Side-chain swaps in a minibinder against Kocuria ClpS

An asparagine, set in a loop between a valine and a leucine, gave a polar center to a largely hydrophobic site on the target, the ATP-dependent Clp protease adapter protein ClpS from Kocuria. A 63-residue minibinder was varied against this site, with each step made on the running best. All structures and binding effects were computed rather than measured, and may be mistaken.

Target sequence: MSSAPAESPVLEREEQAVTAMNVPWNVVVWDDPVNLMSYVVYVFRAHFGYSDAKARKLMLEVHNRGRSIVFTGTLEEAETHVSSLHGYGLWATYEKAGEH

Starting binder sequence: DEARRIYHENLTYKVKVYGQLIRGVEARAARRGGATPEDRAKLRRYRRSRRDSARRLAELEAQ

This is the structural model for those sequences.
Amino acid sequence: MSSAPAESPVLEREEQAVTAMNVPWNVVVWDDPVNLMSYVVYVFRAHFGYSDAKARKLMLEVHNRGRSIVFTGTLEEAETHVSSLHGYGLWATYEKAGEH
Amino acid sequence: DEARRIYHENLTYKVKVYGQLIRGVEARAARRGGATPEDRAKLRRYRRSRRDSARRLAELEAQ
Repeated sequence: MSSAPAESPVLEREEQAVTAMNVPWNVVVWDDPVNLMSYVVYVFRAHFGYSDAKARKLMLEVHNRGRSIVFTGTLEEAETHVSSLHGYGLWATYEKAGEH
Repeated sequence: DEARRIYHENLTYKVKVYGQLIRGVEARAARRGGATPEDRAKLRRYRRSRRDSARRLAELEAQ
């Protein structure tokens, strides 16, 4: 969330602009008792292309902690992912990175 | 295929779980002597979700 635009004023204008504007956003999946754990793993593998191990880890975080950050990127990417996850029937939201 | 099978299994599960949630709210309301506004809101949500899941399941099976 924090920006630090004053470190190097005009070294590389494109690099400066990208760095200053690259505010990460988290896609969060929430625990939802109406979806099978195996289905959640399937969605993480199918939509994100994650390995079985990573998909299972994230699903267990959802189950055990009530939520998991499953993707981090730009706002546009997060919006697209949340929309897709809703299409799969998962409970998902996005939020600015800053708590993790 | 595998994707269709997984989706079918999950929709079947959703219909079952929403049914259990509905019966739980109804039982609690009966013990209390009536449904609260919160109970009625939950029942509306769960019944809608169950119907939606059942419709999608029927559509999948008609494919």

The starting binder met the target through its first helix. Binder Ala3, Ile6 and Tyr7 lay against a helical patch formed by target Tyr39 and Tyr42, while binder Asn10, Tyr13, Lys14, Val17 and Tyr18 followed the target loop of Val34, Asn35 and Leu36. Every swap below was made in the binder.

The swap p.Tyr7His appeared beneficial to predicted binding. The tyrosine had touched only target Tyr39, whereas the histidine also reached Tyr42 and Tyr88, and binder Glu9 gained contact with target Leu36. The smaller ring may have settled more easily among the target's tyrosines. This variant became the running best.

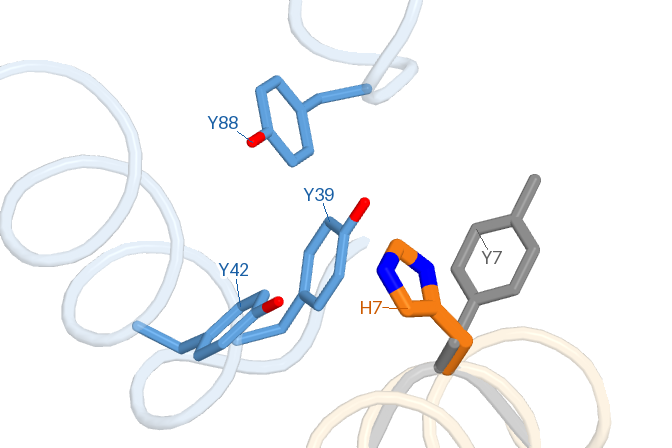
The p.Tyr7His swap near target Tyr39, Tyr42 and Tyr88, with the old side chain gray, the new one orange and target residues blue. Dashes in these pictures mark polar contacts in a single prediction; the text counts only contacts that most of the models share.

For the variant with p.Glu9Arg, p.Asn10Asp and p.Tyr18Arg, the prediction was far worse binding, and it was discarded. Binder Asn10 had hydrogen-bonded to target Asn35 and the Leu36 backbone, while binder Glu9 and Tyr18 had rested on target Leu36 and Val34, respectively. No reliable bound structure emerged. Aspartate lacks asparagine's side-chain hydrogen-bond donor, which may have mattered, but the swaps could not be separated.

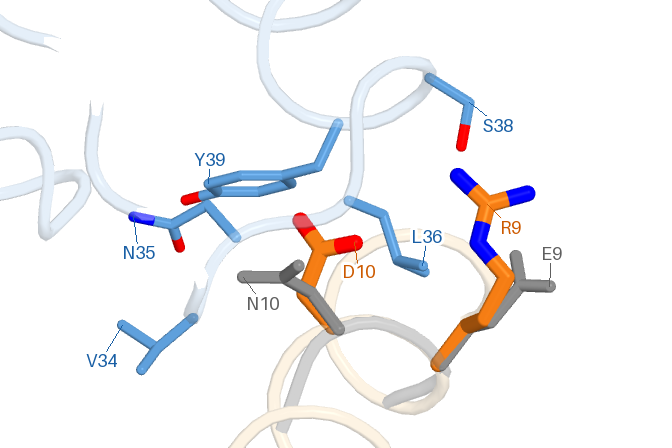
The p.Asn10Asp and p.Glu9Arg swaps, laid onto the earlier design's pose, near target Asn35, Leu36 and Tyr39.

Once p.Lys14Arg was introduced, the design became a much tighter binder in the model. Lysine had simply leaned on target Val34. Arginine kept that contact and hydrogen-bonded to target Asn35 and the backbone of Tyr88 and Gly89, probably because its guanidinium group can donate in several directions. Binder Val17 gained target Pro33, and binder His7 lost target Tyr88. The swap was carried forward.

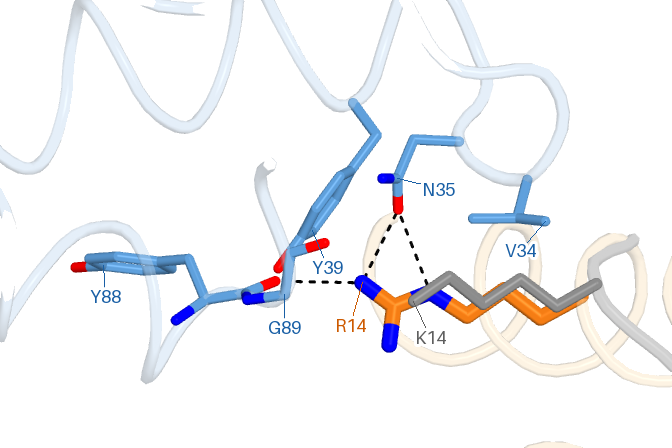
The p.Lys14Arg swap with target Val34, Asn35, Tyr88 and Gly89.

Should the binder carry p.Ile6Val, its affinity was expected to hold steady. Valine, one carbon shorter, still met target Tyr39 and Tyr42, suggesting that either branched side chain could cover these rings. A salt bridge appeared between binder Glu2 and target Arg45 without evident net benefit. Ile6 was retained.

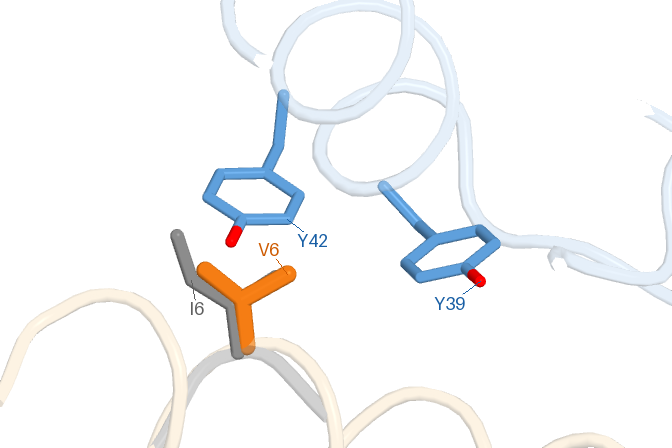
The p.Ile6Val swap beside target Tyr39 and Tyr42.

Together, p.Ala3Trp, p.Asn10Met and p.Tyr13Ile appeared highly detrimental to predicted binding and were dropped. Binder Ala3 had sat against target Tyr42, and binder Asn10 and Tyr13 had engaged the loop around target Asn35. The variant could not be placed with confidence. Added bulk at position 3, the lost amide at 10 and the lost ring at 13 were all possible causes.

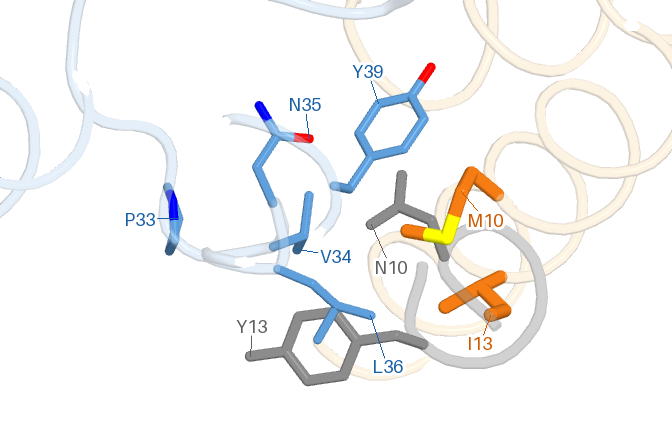
The p.Asn10Met and p.Tyr13Ile swaps with target Pro33 through Leu36 and Tyr39.

The p.Ser49Ala variant was computed to bind about as well as the running best. Neither side chain at this position in the binder's second helix made lasting contact with the target. Binder Arg14 lost its hydrogen bond to the target Gly89 backbone, apparently at little cost. The swap was not adopted.

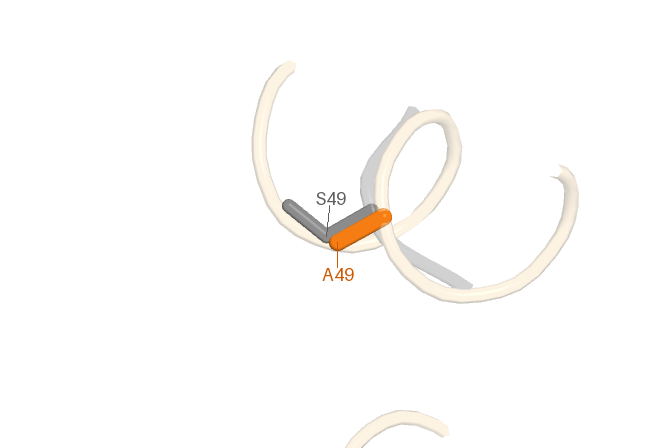
The p.Ser49Ala swap, with no target residue near enough to be drawn.

Once p.Ala3Phe, p.Glu9Tyr and p.Arg14His were introduced, modelled binding became far weaker, and the running best stood. The new complex was too uncertain to interpret. Histidine probably could not span from target Asn35 to the Tyr88 and Gly89 backbone as arginine had, although the large rings added near target Tyr42 and Leu36 might also have interfered.

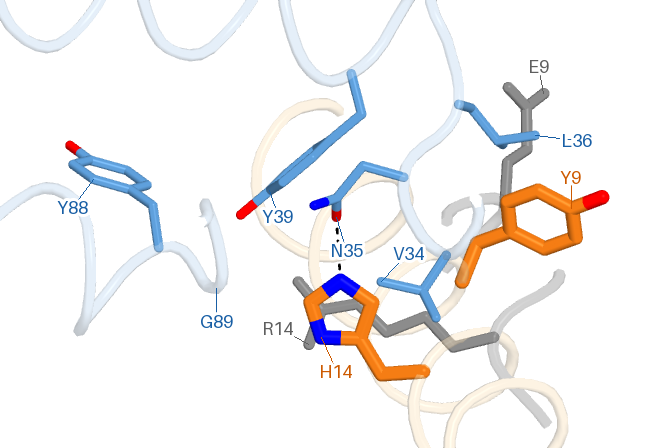
The p.Arg14His and p.Glu9Tyr swaps near target Asn35, Leu36, Tyr88 and Gly89.

Should the binder carry p.Glu9Leu, p.Val17Leu and p.Arg56Lys, its affinity was predicted to fall steeply. Binder Val17 had fitted against target Pro33 and Val34, whereas binder Glu9 and second-helix Arg56 had only grazed target Leu36 and Gly87, respectively. A longer side chain at 17 might have crowded the loop, but without a dependable structure the contacts did not explain so large a loss. None of the swaps was kept.

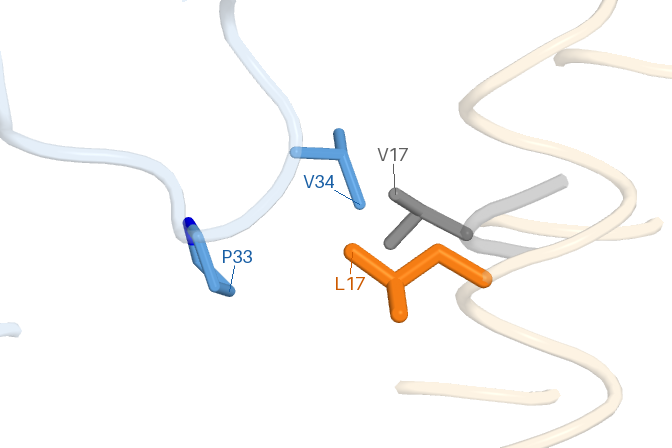
The p.Val17Leu swap beside target Pro33 and Val34.

The combination of p.Glu9Gln, p.Arg14Glu and p.Val17Ala appeared strongly detrimental to computed binding and was set aside. Its position on the target was unresolved. Glutamate could not donate the hydrogen bonds that binder Arg14 had made, and alanine offered less surface to target Pro33 and Val34. Either seemed a likelier cause than the change at position 9, which had scarcely reached target Leu36.

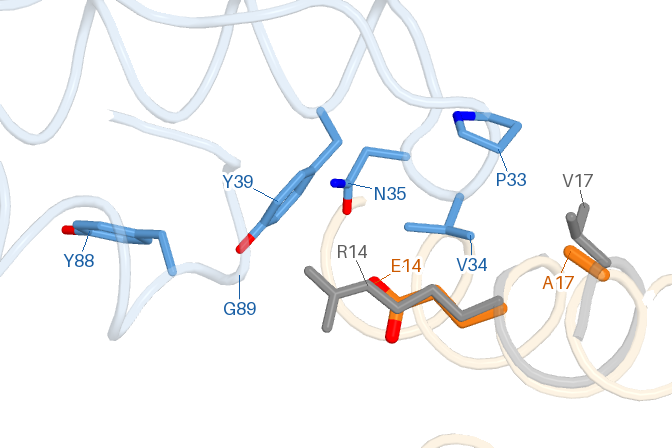
The p.Arg14Glu and p.Val17Ala swaps, laid onto the earlier design's pose, near target Pro33, Val34, Asn35 and Tyr88.

For the variant with p.Tyr13Phe, p.Arg14Met and p.Arg56Met, the prediction was much poorer binding, and it was not pursued. No trustworthy arrangement was found. The swaps stripped polar groups from binder positions 13 and 14, both beside target Asn35, and from position 56, near target Gly87. Losing the hydrogen bonds of Arg14 was a plausible but unisolated cause.

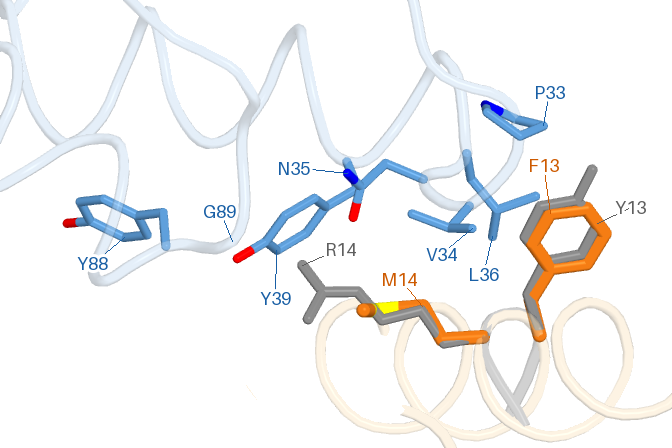
The p.Tyr13Phe and p.Arg14Met swaps, laid onto the earlier design's pose, near target Val34, Asn35, Tyr88 and Gly89.

Once p.Ile6Val, p.His7Asn and p.Glu9Met were introduced, the design became a far weaker binder in the model and was rejected. Its contacts could not be assigned. Binder Ile6 had covered target Tyr39 and Tyr42, with binder His7 also on Tyr42. Since p.Ile6Val alone had been tolerated, suspicion fell on the polar asparagine at 7, the methionine near target Leu36, or the combination.

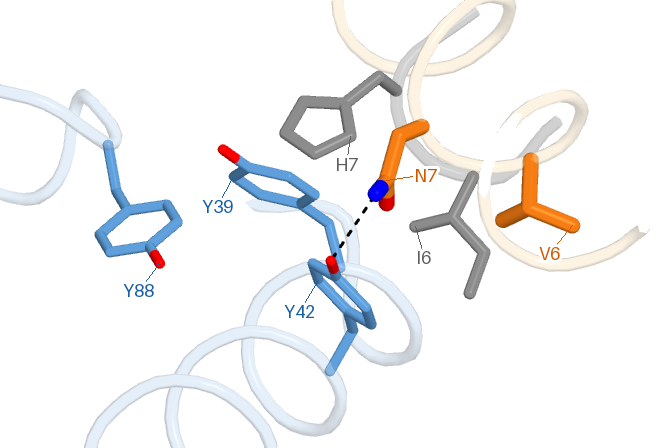
The p.His7Asn and p.Ile6Val swaps with target Tyr39, Tyr42 and Tyr88.

Should the binder carry p.His7Val, p.Tyr13His and p.Arg14Gln, its affinity was expected to rise. Valine preserved the contact with target Tyr42. Histidine lay along target Val34, Asn35 and Leu36 as tyrosine had, and added a hydrogen bond to the Pro33 backbone. Glutamine gave up arginine's bonds to target Tyr88 and Gly89, but still touched Val34, still bonded to Asn35, and gained a bond to the Val34 backbone. Closer pairing with the loop backbone may have accounted for the gain, although no single swap could be credited. All three entered the running best.

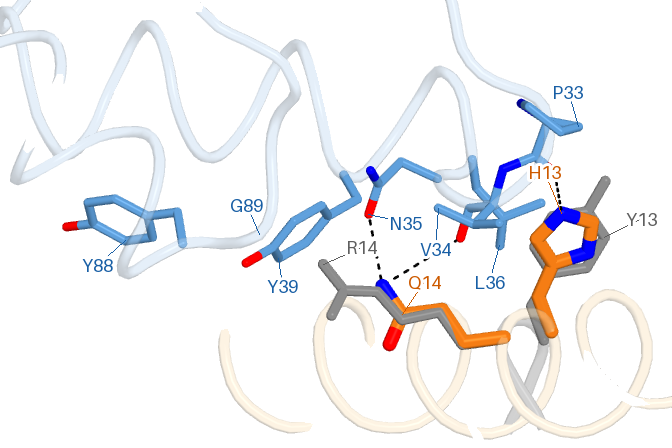
The p.Tyr13His and p.Arg14Gln swaps with target Pro33 through Leu36, Tyr88 and Gly89.

On its own, p.Asn10Ala appeared severely detrimental to predicted binding. Alanine still touched target Tyr39, but the hydrogen bonds to Asn35 and the Leu36 backbone were gone. Binder Ile6 also lost target Tyr39, binder His13 lost target Asn35, and binder Gln14 lost its bond to the target Val34 backbone. A new bond from binder Arg56 to the target Gly87 backbone did not compensate. Asn10 thus seemed to hold its neighbors in register, and it was retained.

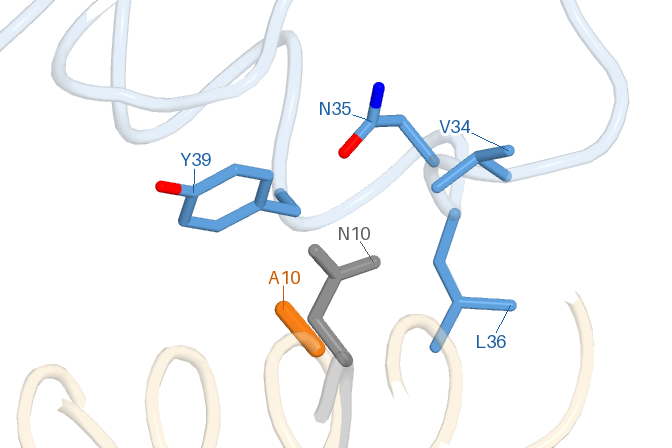
The p.Asn10Ala swap with target Val34, Asn35, Leu36 and Tyr39.

The p.Asn10Tyr variant was computed to bind far worse and was discarded. No convincing complex was obtained. The bulky ring probably could neither fit where asparagine had met target Tyr39 nor reproduce its bonds to target Asn35 and Leu36.

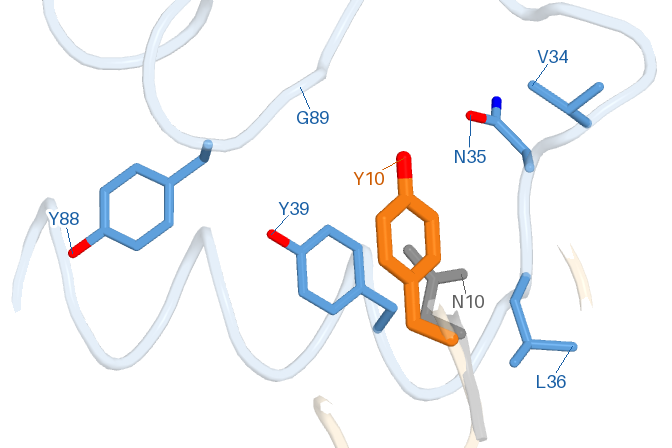
The p.Asn10Tyr swap near target Asn35, Leu36, Tyr39 and Tyr88.

Once p.Ala3Trp, p.Ile6Thr and p.Gln14Met were introduced, modelled binding became much weaker, leaving the running best unchanged. The binding geometry was uncertain. Methionine lacked the amide with which glutamine had bonded to target Asn35 and the Val34 backbone, while the other swaps brought bulk and polarity to positions facing target Tyr42. Any of these could have contributed.

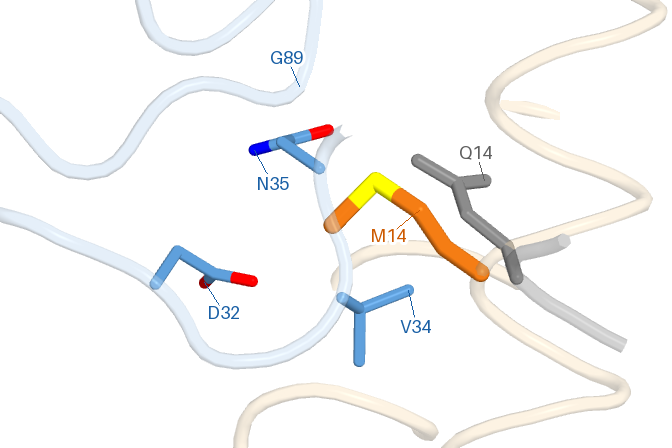
The p.Gln14Met swap with target Asp32, Val34, Asn35 and Gly89.

Should the binder carry p.Glu9Ala, its affinity was predicted to stay about level. Both side chains merely brushed target Leu36, suggesting that the carboxylate added little at this edge of the interface. Glu9 remained in the running best.

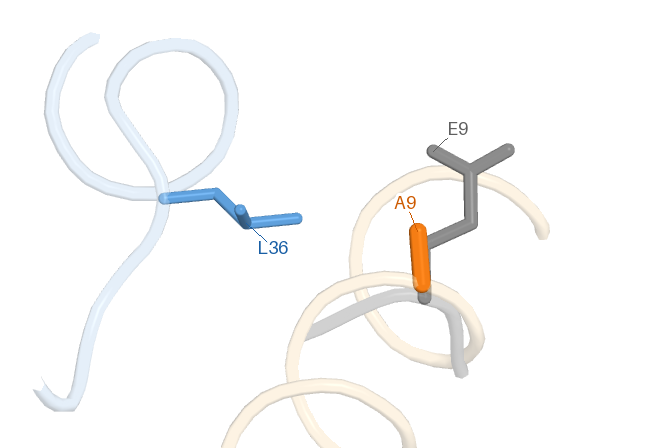
The p.Glu9Ala swap beside target Leu36.

The swap p.Asn10Thr appeared very damaging to computed binding and was not kept. The variant had no well-defined placement. Threonine can form hydrogen bonds, but its short, branched side chain probably could not bridge target Asn35 and the Leu36 backbone as the amide had. Polarity alone did not seem sufficient.

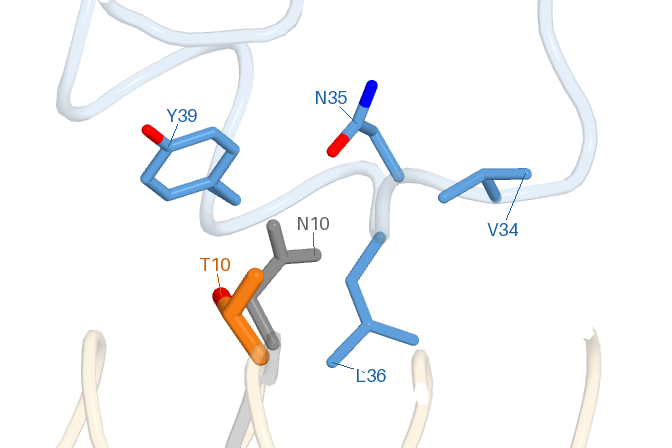
The p.Asn10Thr swap with target Val34, Asn35, Leu36 and Tyr39.

For p.Ile6Val, now made alongside binder Val7, His13 and Gln14, the prediction was essentially unchanged binding. Valine again kept isoleucine's contacts with target Tyr39 and Tyr42, so the extra carbon seemed dispensable. The swap was not carried forward.

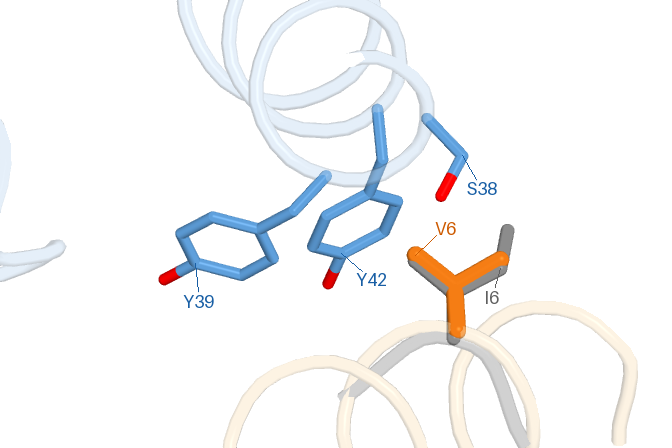
The p.Ile6Val swap with target Ser38, Tyr39 and Tyr42.

The best design overall came from the twelfth step and differed from the start by p.Tyr7Val, p.Tyr13His and p.Lys14Gln. It was predicted to bind far better than the starting design, with a confidently modelled interface.

Final binder sequence: DEARRIVHENLTHQVKVYGQLIRGVEARAARRGGATPEDRAKLRRYRRSRRDSARRLAELEAQ

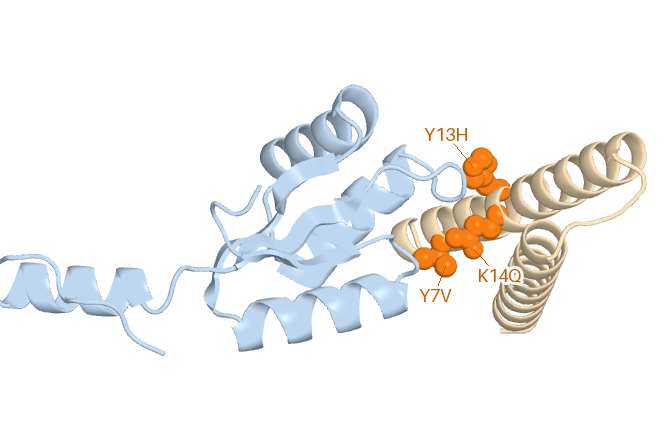
The whole final complex, with the target pale blue, the binder pale orange and side chains that differ from the start as orange spheres.

The predictions favored a helix that hydrogen-bonded to target Asn35 and the surrounding loop backbone, with nonpolar contacts on either side. The clearest preference was for asparagine at binder position 10, where alanine, tyrosine and threonine each caused a large predicted loss. Position 14 favored a hydrogen-bond donor able to reach target Asn35: arginine, or glutamine in the company of Val7 and His13. At position 13, the best design had a ring that both covered the loop and bonded to the target Pro33 backbone.

Against target Tyr39 and Tyr42, the predictions favored modest binder side chains: alanine at 3, isoleucine or valine at 6, and histidine or valine at 7. Binder Val17 and Tyr18 supplied hydrophobic cover at the Pro33 and Val34 end of the target loop, although positions 3, 17 and 18 were never varied alone. Binder positions 9 and 49 accepted alanine without benefit. The predictions argued most firmly against replacing Asn10. Less certainly, because the evidence came from combined swaps, they also argued against large aromatics at 3 and methionine, glutamate or histidine at 14.